# Editing a minibinder against ribosomal protein uL13

The target is large ribosomal subunit protein uL13 from Thermoplasmata.

Target sequence: MKRVINAQGASLGRLSTAVAKGLLQGDEIAIINSEKAVISGKKKEIKEEYQQKRTVGTYRKGPFFHRSPERIVKRTVRGMMPYQKPHGRAAYKRLRCYIGVPEEFNEKNAEIVQHAKKHYVDSITIEELSRSIGAKI

Starting binder sequence: GKSSLEKALEEFDELAKKGGTSPEIKARMEELIKKVIKNPEEMIAFYESFDKNVDVSDIEFLRLMRIMKQ

Computed backbone of the complex, before any changes:
Amino acid sequence: MKRVINAQGASLGRLSTAVAKGLLQGDEIAIINSEKAVISGKKKEIKEEYQQKRTVGTYRKGPFFHRSPERIVKRTVRGMMPYQKPHGRAAYKRLRCYIGVPEEFNEKNAEIVQHAKKHYVDSITIEELSRSIGAKI
Amino acid sequence: GKSSLEKALEEFDELAKKGGTSPEIKARMEELIKKVIKNPEEMIAFYESFDKNVDVSDIEFLRLMRIMKQ
Repeated sequence: MKRVINAQGASLGRLSTAVAKGLLQGDEIAIINSEKAVISGKKKEIKEEYQQKRTVGTYRKGPFFHRSPERIVKRTVRGMMPYQKPHGRAAYKRLRCYIGVPEEFNEKNAEIVQHAKKHYVDSITIEELSRSIGAKI
Repeated sequence: GKSSLEKALEEFDELAKKGGTSPEIKARMEELIKKVIKNPEEMIAFYESFDKNVDVSDIEFLRLMRIMKQ
């Protein structure tokens, strides 16, 4: 029920689906090395997509897009859950995302989502993406 | 026979290969997902099938997930 997942090198989309599945099944999940996850695809296209996400969603509370890597990952997982329903909301509350490896966790014991480790020719780390949208100017 | 989910995933994969940024392709992807995914269990099944059947980049998949959040 309690899982620690190392996001290093993991494709964000596939990582997030595996995490969402576990959460919906009742697991408590901690994601470490969130900044070392990747998004496959053209870097320029990805940066532009996330720059656009900083646009204010004016009718919803909390549309502000988070720039930190752990918040990007956490928000991506939220998008794969029925958050409007109590079951989905409860599942989301069982998720914690971290930058690096907090002292209470052991990276060597962290689970690896093997099918998320697919290598694409083009990708960007969440760390690089986060800097790009935070350092935008 | 292929299930409705499997057929939808194949069409998703074809549309994603054509560049999933056009309004027409996004609309078709959204339609496919909404027809197939109606509850959390189908959502889990979709994600499991995605990992096995869809060789699309993360950016295309994440665009679709954003649309589904509606």

Every structure and every effect on binding described here is computed, not measured.

## Y47F/V54Q

Q: What does Y47F/V54Q, in binder helix 3, do to the starting design?

A: Predicted binding is reduced. The edits remove a hydroxyl and add an amide, but neither design docks reliably, so contacts cannot explain the loss. The starting design remains the template, the running best on which each variant is built.

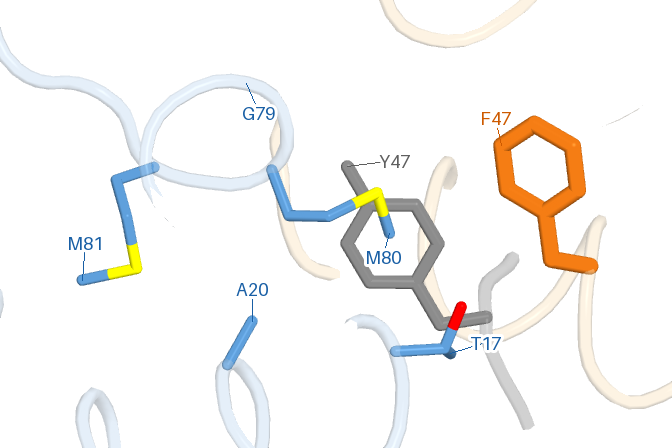
Y47F near target Thr17, Ala20 and Met80, with the old side chain gray, the new one orange and target residues blue. These views use one predicted model apiece and draw its polar contacts as dashes; some don't hold up in repeat predictions, and the text doesn't count them.

## D51E/D58G/F61L

Q: How does D51E/D58G/F61L, spanning helices 3 and 4, fare?

A: It is expected to hurt. One acid lengthens, another disappears and an aromatic ring is lost, with no dependable binding position to show which matters.

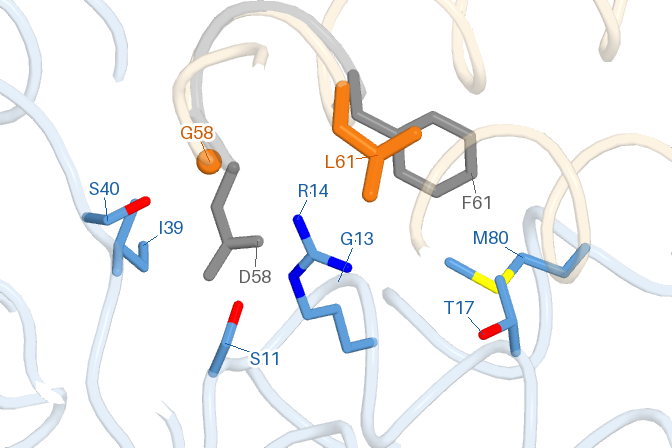
D58G/F61L with target Ser11, Ser40 and Met80.

## F50Q/V56F

Q: What if F50Q/V56F takes a ring from helix 3 and puts one in the following loop?

A: The result is a predicted loss. The binder's placement stays too uncertain to suggest why.

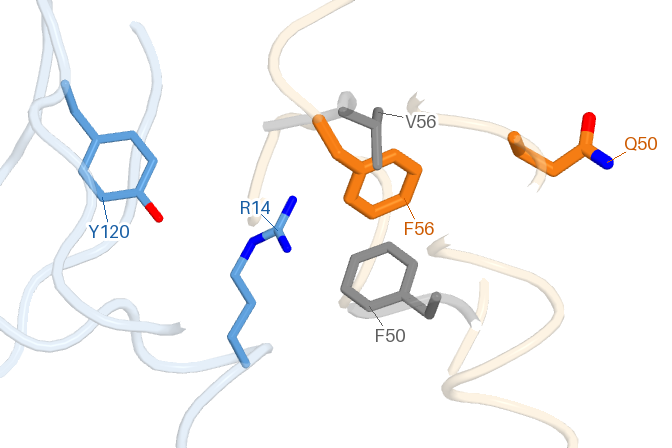
F50Q/V56F with target Arg14 and Tyr120.

## D51K/D58N/L62M

Q: What comes of D51K/D58N/L62M, in helices 3 and 4?

A: Predicted binding is reduced. The binder becomes more positive and gains a flexible methionine, yet finds no clear seat on the target.

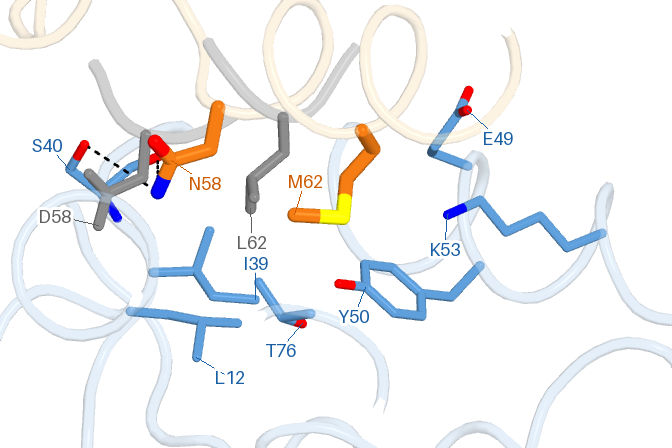
D58N/L62M with target Ser40, Glu49 and Tyr50.

## N53E/D55L/K69R

Q: How about N53E/D55L/K69R, across helix 3, the loop and helix 4?

A: These edits are expected to hurt. They move a negative charge from the loop into helix 3 and swap one base for another, and docking remains unresolved.

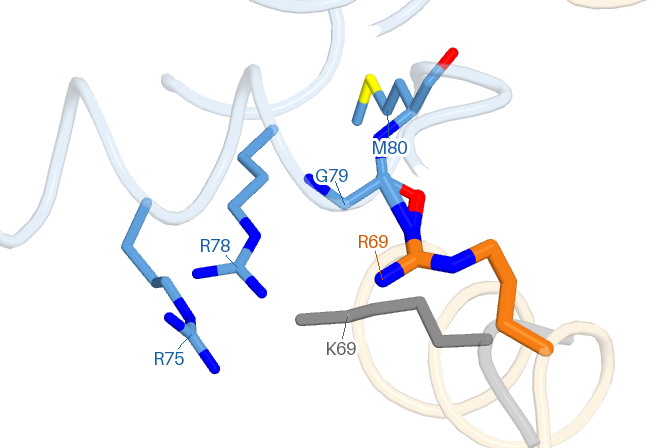
K69R with target Arg75, Arg78 and Gly79.

## I44Q/D55Q

Q: What happens when I44Q/D55Q puts glutamine in helix 3 and the loop?

A: There is a predicted loss. Neutral amides replace a hydrophobic side chain and an acid, but there are no trustworthy contacts to compare.

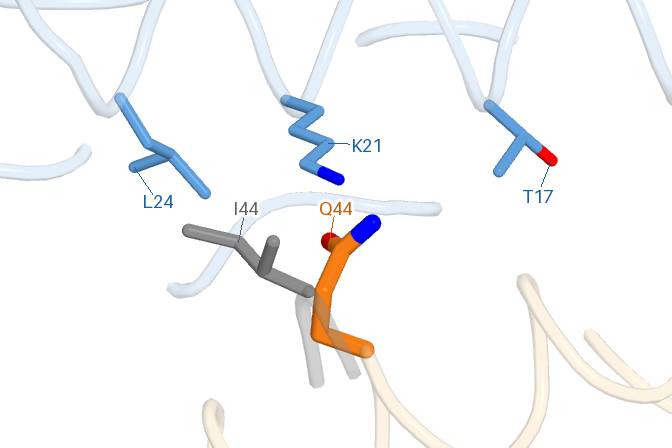
I44Q with target Thr17, Lys21 and Leu24.

## Y47Q/D51E/D55N

Q: What does Y47Q/D51E/D55N do in the same region?

A: Predicted binding is reduced, so the starting design is still the template. Amides replace a ring and an acid, and another acid lengthens, without settling where the binder sits.

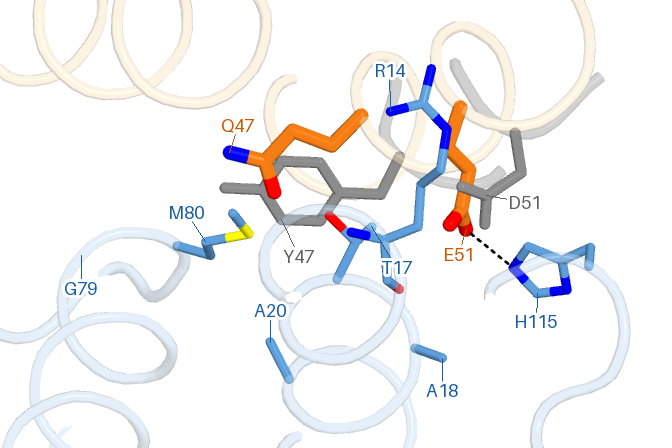
Y47Q/D51E with target Arg14, Thr17 and Met80.

## K34R/D51H

Q: How does K34R/D51H, in helices 2 and 3, fare?

A: It gives a predicted gain and becomes the template. The binder now adopts a defined position. Its His51 rests against target Arg14 and Thr17, hydrogen-bonding to Thr17 and, through its own backbone, to Arg14. Binder Arg34 makes no lasting contact, so histidine, with its flat, polar ring, seems the likelier contributor, though neither edit is tested alone.

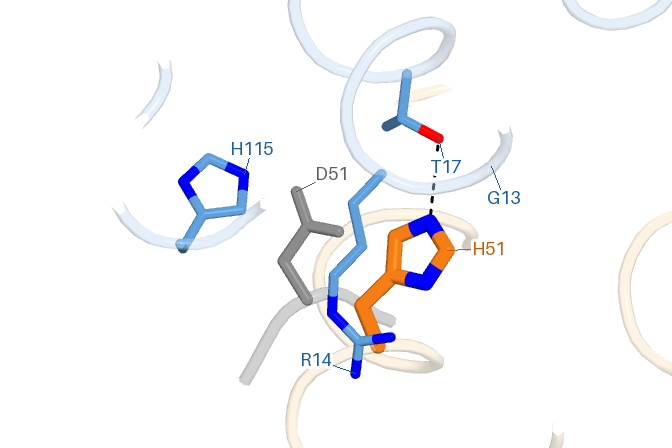
D51H with target Gly13, Arg14 and Thr17.

## A45P/D55G

Q: What if A45P/D55G puts proline in helix 3 and glycine in the loop?

A: Predicted binding is improved, and both edits are carried forward. Neither position steadily touches the target, before or after. Elsewhere, binder Pro40 and Glu41 gain contact with target Met81 and Pro82, and binder His51 hydrogen-bonds to the backbone of target Gly13.

Binder Arg66 also escapes the like charge of target Lys53, although packing against target Leu24 and Glu49 lessens. Proline restricts a backbone and glycine loosens it, so the pair may act by adjusting how the helices sit.

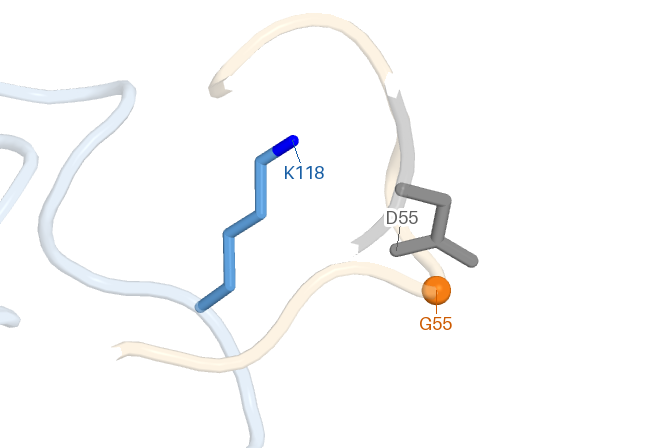
D55G with target Lys118.

## E41M/I44L

Q: What follows from E41M/I44L in helix 3?

A: A large predicted loss follows. Binder Met41 lies against target His87, whereas Glu41 meets target Pro82. Like the isoleucine, binder Leu44 touches target Ala20 and Lys21, but binder Pro40 and Tyr47 lose their packing with target Met81 and Thr17. The lost charge or the altered branching may unsettle the helix.

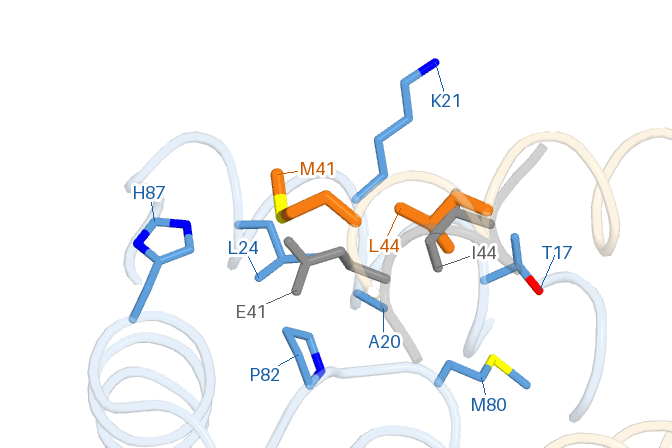
E41M/I44L with target Ala20, Lys21, Pro82 and His87.

## P40E/D58E

Q: How does P40E/D58E, placing glutamates in helices 3 and 4, compare with the template?

A: It is expected to hurt greatly, and the binder no longer docks reliably. In the template, binder Pro40 nestles against target Met80, Met81 and Pro82. Binder Asp58 hydrogen-bonds to target Ser11 and Ser40 and to the backbone of Leu12, Gly13 and Ser40. Glutamate keeps the charge but may be too long for this site, though losing the proline could also be responsible.

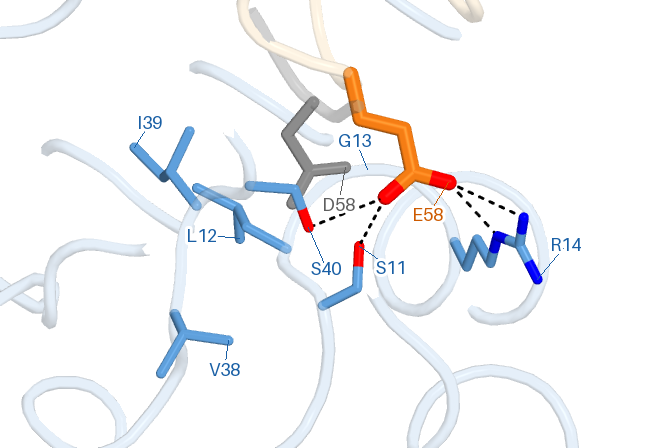
D58E with target Ser11, Leu12, Gly13 and Ser40.

## Y47D/H51Y

Q: What if Y47D/H51Y moves tyrosine a turn along helix 3?

A: Predicted binding is reduced. Binder Asp47 gives up the tyrosine's contacts with target Thr17 and Met80, a surface that probably suits a ring better than a short acid. Binder Tyr51 leans on target Arg14 without histidine's hydrogen bonds. The binder shifts, and its Glu48 loses a salt bridge to target Lys21.

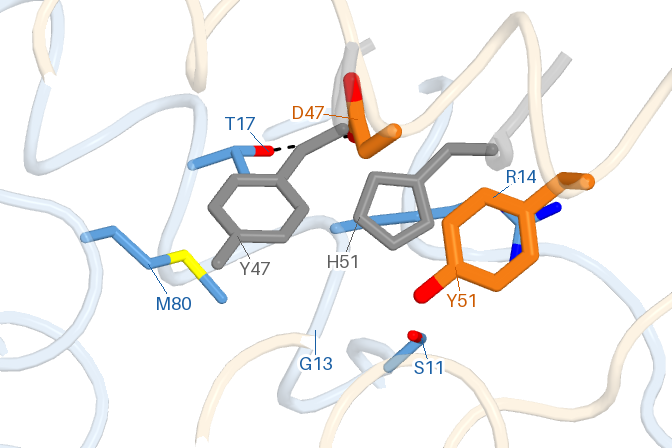
Y47D/H51Y with target Arg14, Thr17 and Met80.

## P40M/I59N

Q: What does P40M/I59N do in helices 3 and 4?

A: It brings a large predicted loss and leaves the binder's placement uncertain. In the template, binder Ile59 lies against target Glu45, Ile46 and Glu49 and bonds backbone to backbone with target Ser40. Polar asparagine may cover that patch poorly, but binder Pro40 is replaced at the same time.

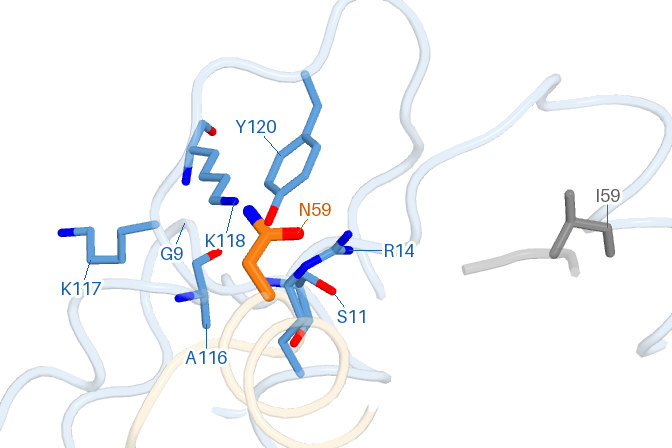
I59N laid onto the template's pose, with target Ser11, Arg14 and Lys118.

## E41A/R66H

Q: What comes of removing charges from helices 3 and 4 with E41A/R66H?

A: The pair is expected to hurt. Binder Ala41 still touches target Pro82, but His66 lacks the arginine's salt bridge to target Glu49. Binder Arg63 also loses its bridge to target Glu45, so weaker charge pairing is a plausible cause.

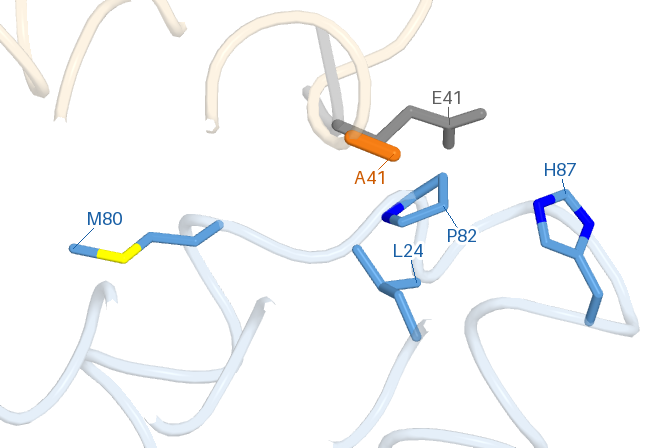
E41A with target Pro82 and His87.

## H51E/R66D

Q: How does H51E/R66D, adding acids to the same helices, fare?

A: Predicted binding is reduced. Binder Glu51 keeps a hydrogen bond to target Thr17 and reaches target His115, but leaves Gly13 and Arg14. Binder Asp66 pairs with target Lys53 while facing the like charge of target Glu49, arginine's former partner. Repulsion there may offset the new salt bridge.

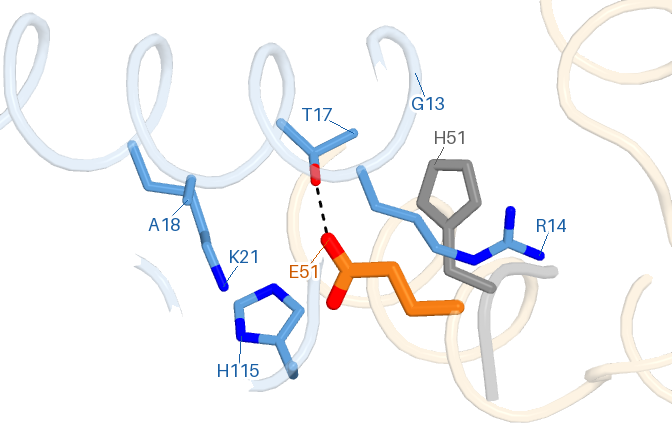
H51E with target Arg14, Thr17 and His115.

## H51Y/L62I

Q: What about H51Y/L62I, again in helices 3 and 4?

A: This is a predicted loss. Binder Tyr51 stays against target Gly13 and Arg14 but lacks histidine's hydrogen bonds to Gly13 and Thr17, perhaps because its hydroxyl sits too far out. Binder Ile62 keeps leucine's contact with target Tyr50 and also touches target Glu49.

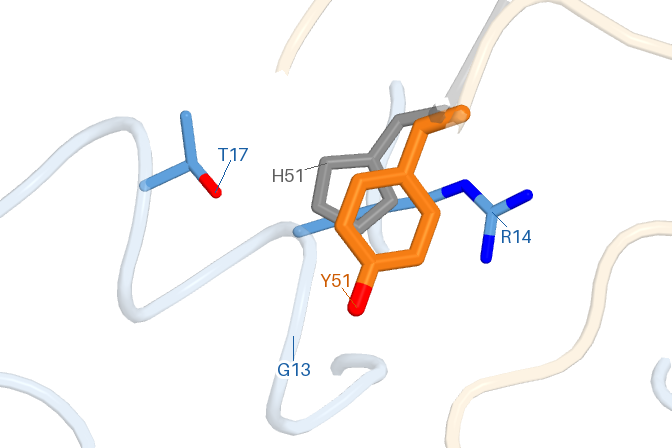
H51Y with target Gly13, Arg14 and Thr17.

## P40I/D58F

Q: What happens when P40I/D58F puts larger hydrophobic residues in helices 3 and 4?

A: Predicted binding is sharply reduced, and no dependable docking remains. A phenyl ring cannot reproduce the side-chain hydrogen bonds of binder Asp58 around target Ser11 and Ser40. That is a likely cause, though it cannot be separated from replacing binder Pro40.

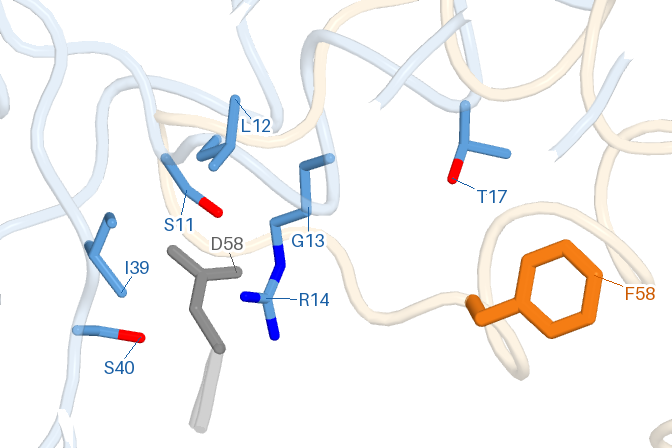
D58F laid onto the template's pose, with target Ser11, Gly13 and Ser40.

## G19K/A27K/H51D

Q: What does G19K/A27K/H51D do across helices 1, 2 and 3?

A: It gives a large predicted gain and becomes the template. Binder Asp51 trades histidine's hydrogen bonds and packing for a salt bridge to target Arg14. Binder Glu41 gains a bridge to target Lys85, while binder Met43 and Tyr47 settle against target Met80 and Gly13. Binder Pro40, Phe61 and Leu62 part from target Met81, Gly13 and Tyr50, respectively.

Positions 19 and 27 make no lasting target contact before or after, so the lysines may act through the fold or overall charge. Asp51 is also present in the starting design, which suggests that its value depends on the rest of the binder.

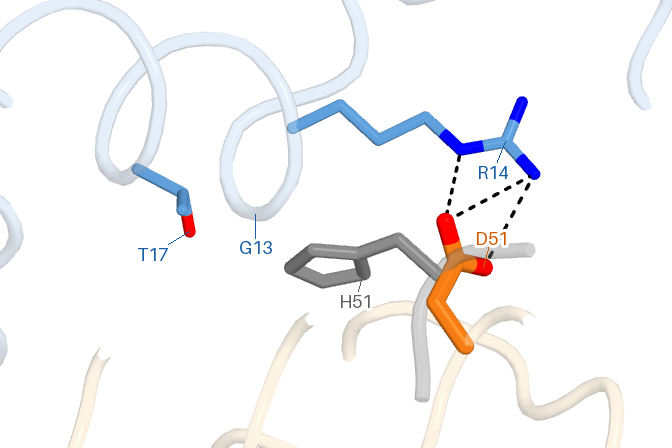
H51D with target Gly13, Arg14 and Thr17.

## What this target wants from a binder

The best design overall carries G19K/A27K/K34R/A45P/D55G. Its interface is confidently modelled, and its predicted binding is greatly improved over the start. None of these edits steadily touches the target, so they probably help position residues that were already there.

Final binder sequence: GKSSLEKALEEFDELAKKKGTSPEIKKRMEELIRKVIKNPEEMIPFYESFDKNVGVSDIEFLRLMRIMKQ

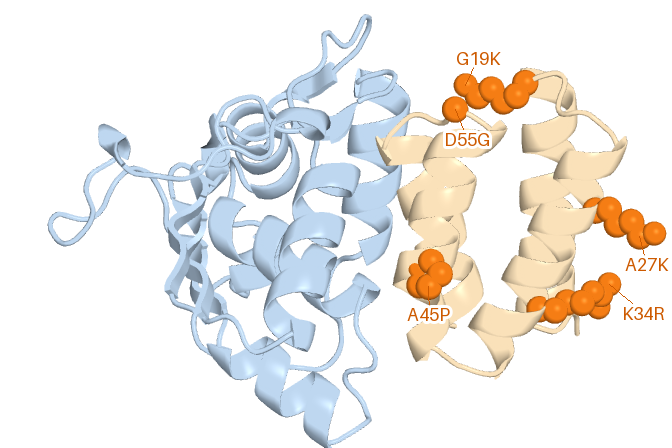
The final complex, with the target pale blue, the binder pale orange and side chains that differ from the start as orange spheres.

In binder helix 4, the predictions favor a short acid, Asp58, to hydrogen-bond with target Ser11, Ser40 and the nearby backbone. They favor hydrophobic Ile59 against target Ile46, and Phe61 and Met65 against target Met80 and Gly79. Long, positive side chains suit binder positions 63 and 66, which pair with target Glu49, and position 69, which bonds to the backbone of target Gly79.

In helix 3, they favor binder Pro40 against target Pro82, with hydrophobic Met43 and Ile44 and aromatic Tyr47 gathered around target Met80. Acids at binder positions 41, 48 and 51 complement target Lys85, Lys21 and Arg14, although the preference at 51 appears to depend on context.

The predictions argue against replacing Pro40 along with Asp58 or Ile59, and against E41M/I44L. Variants that remove Tyr47 or Arg66, or put glutamate, lysine or tyrosine at position 51, are also expected to bind less well. Because every variant combines edits, these preferences for single residues remain inferences.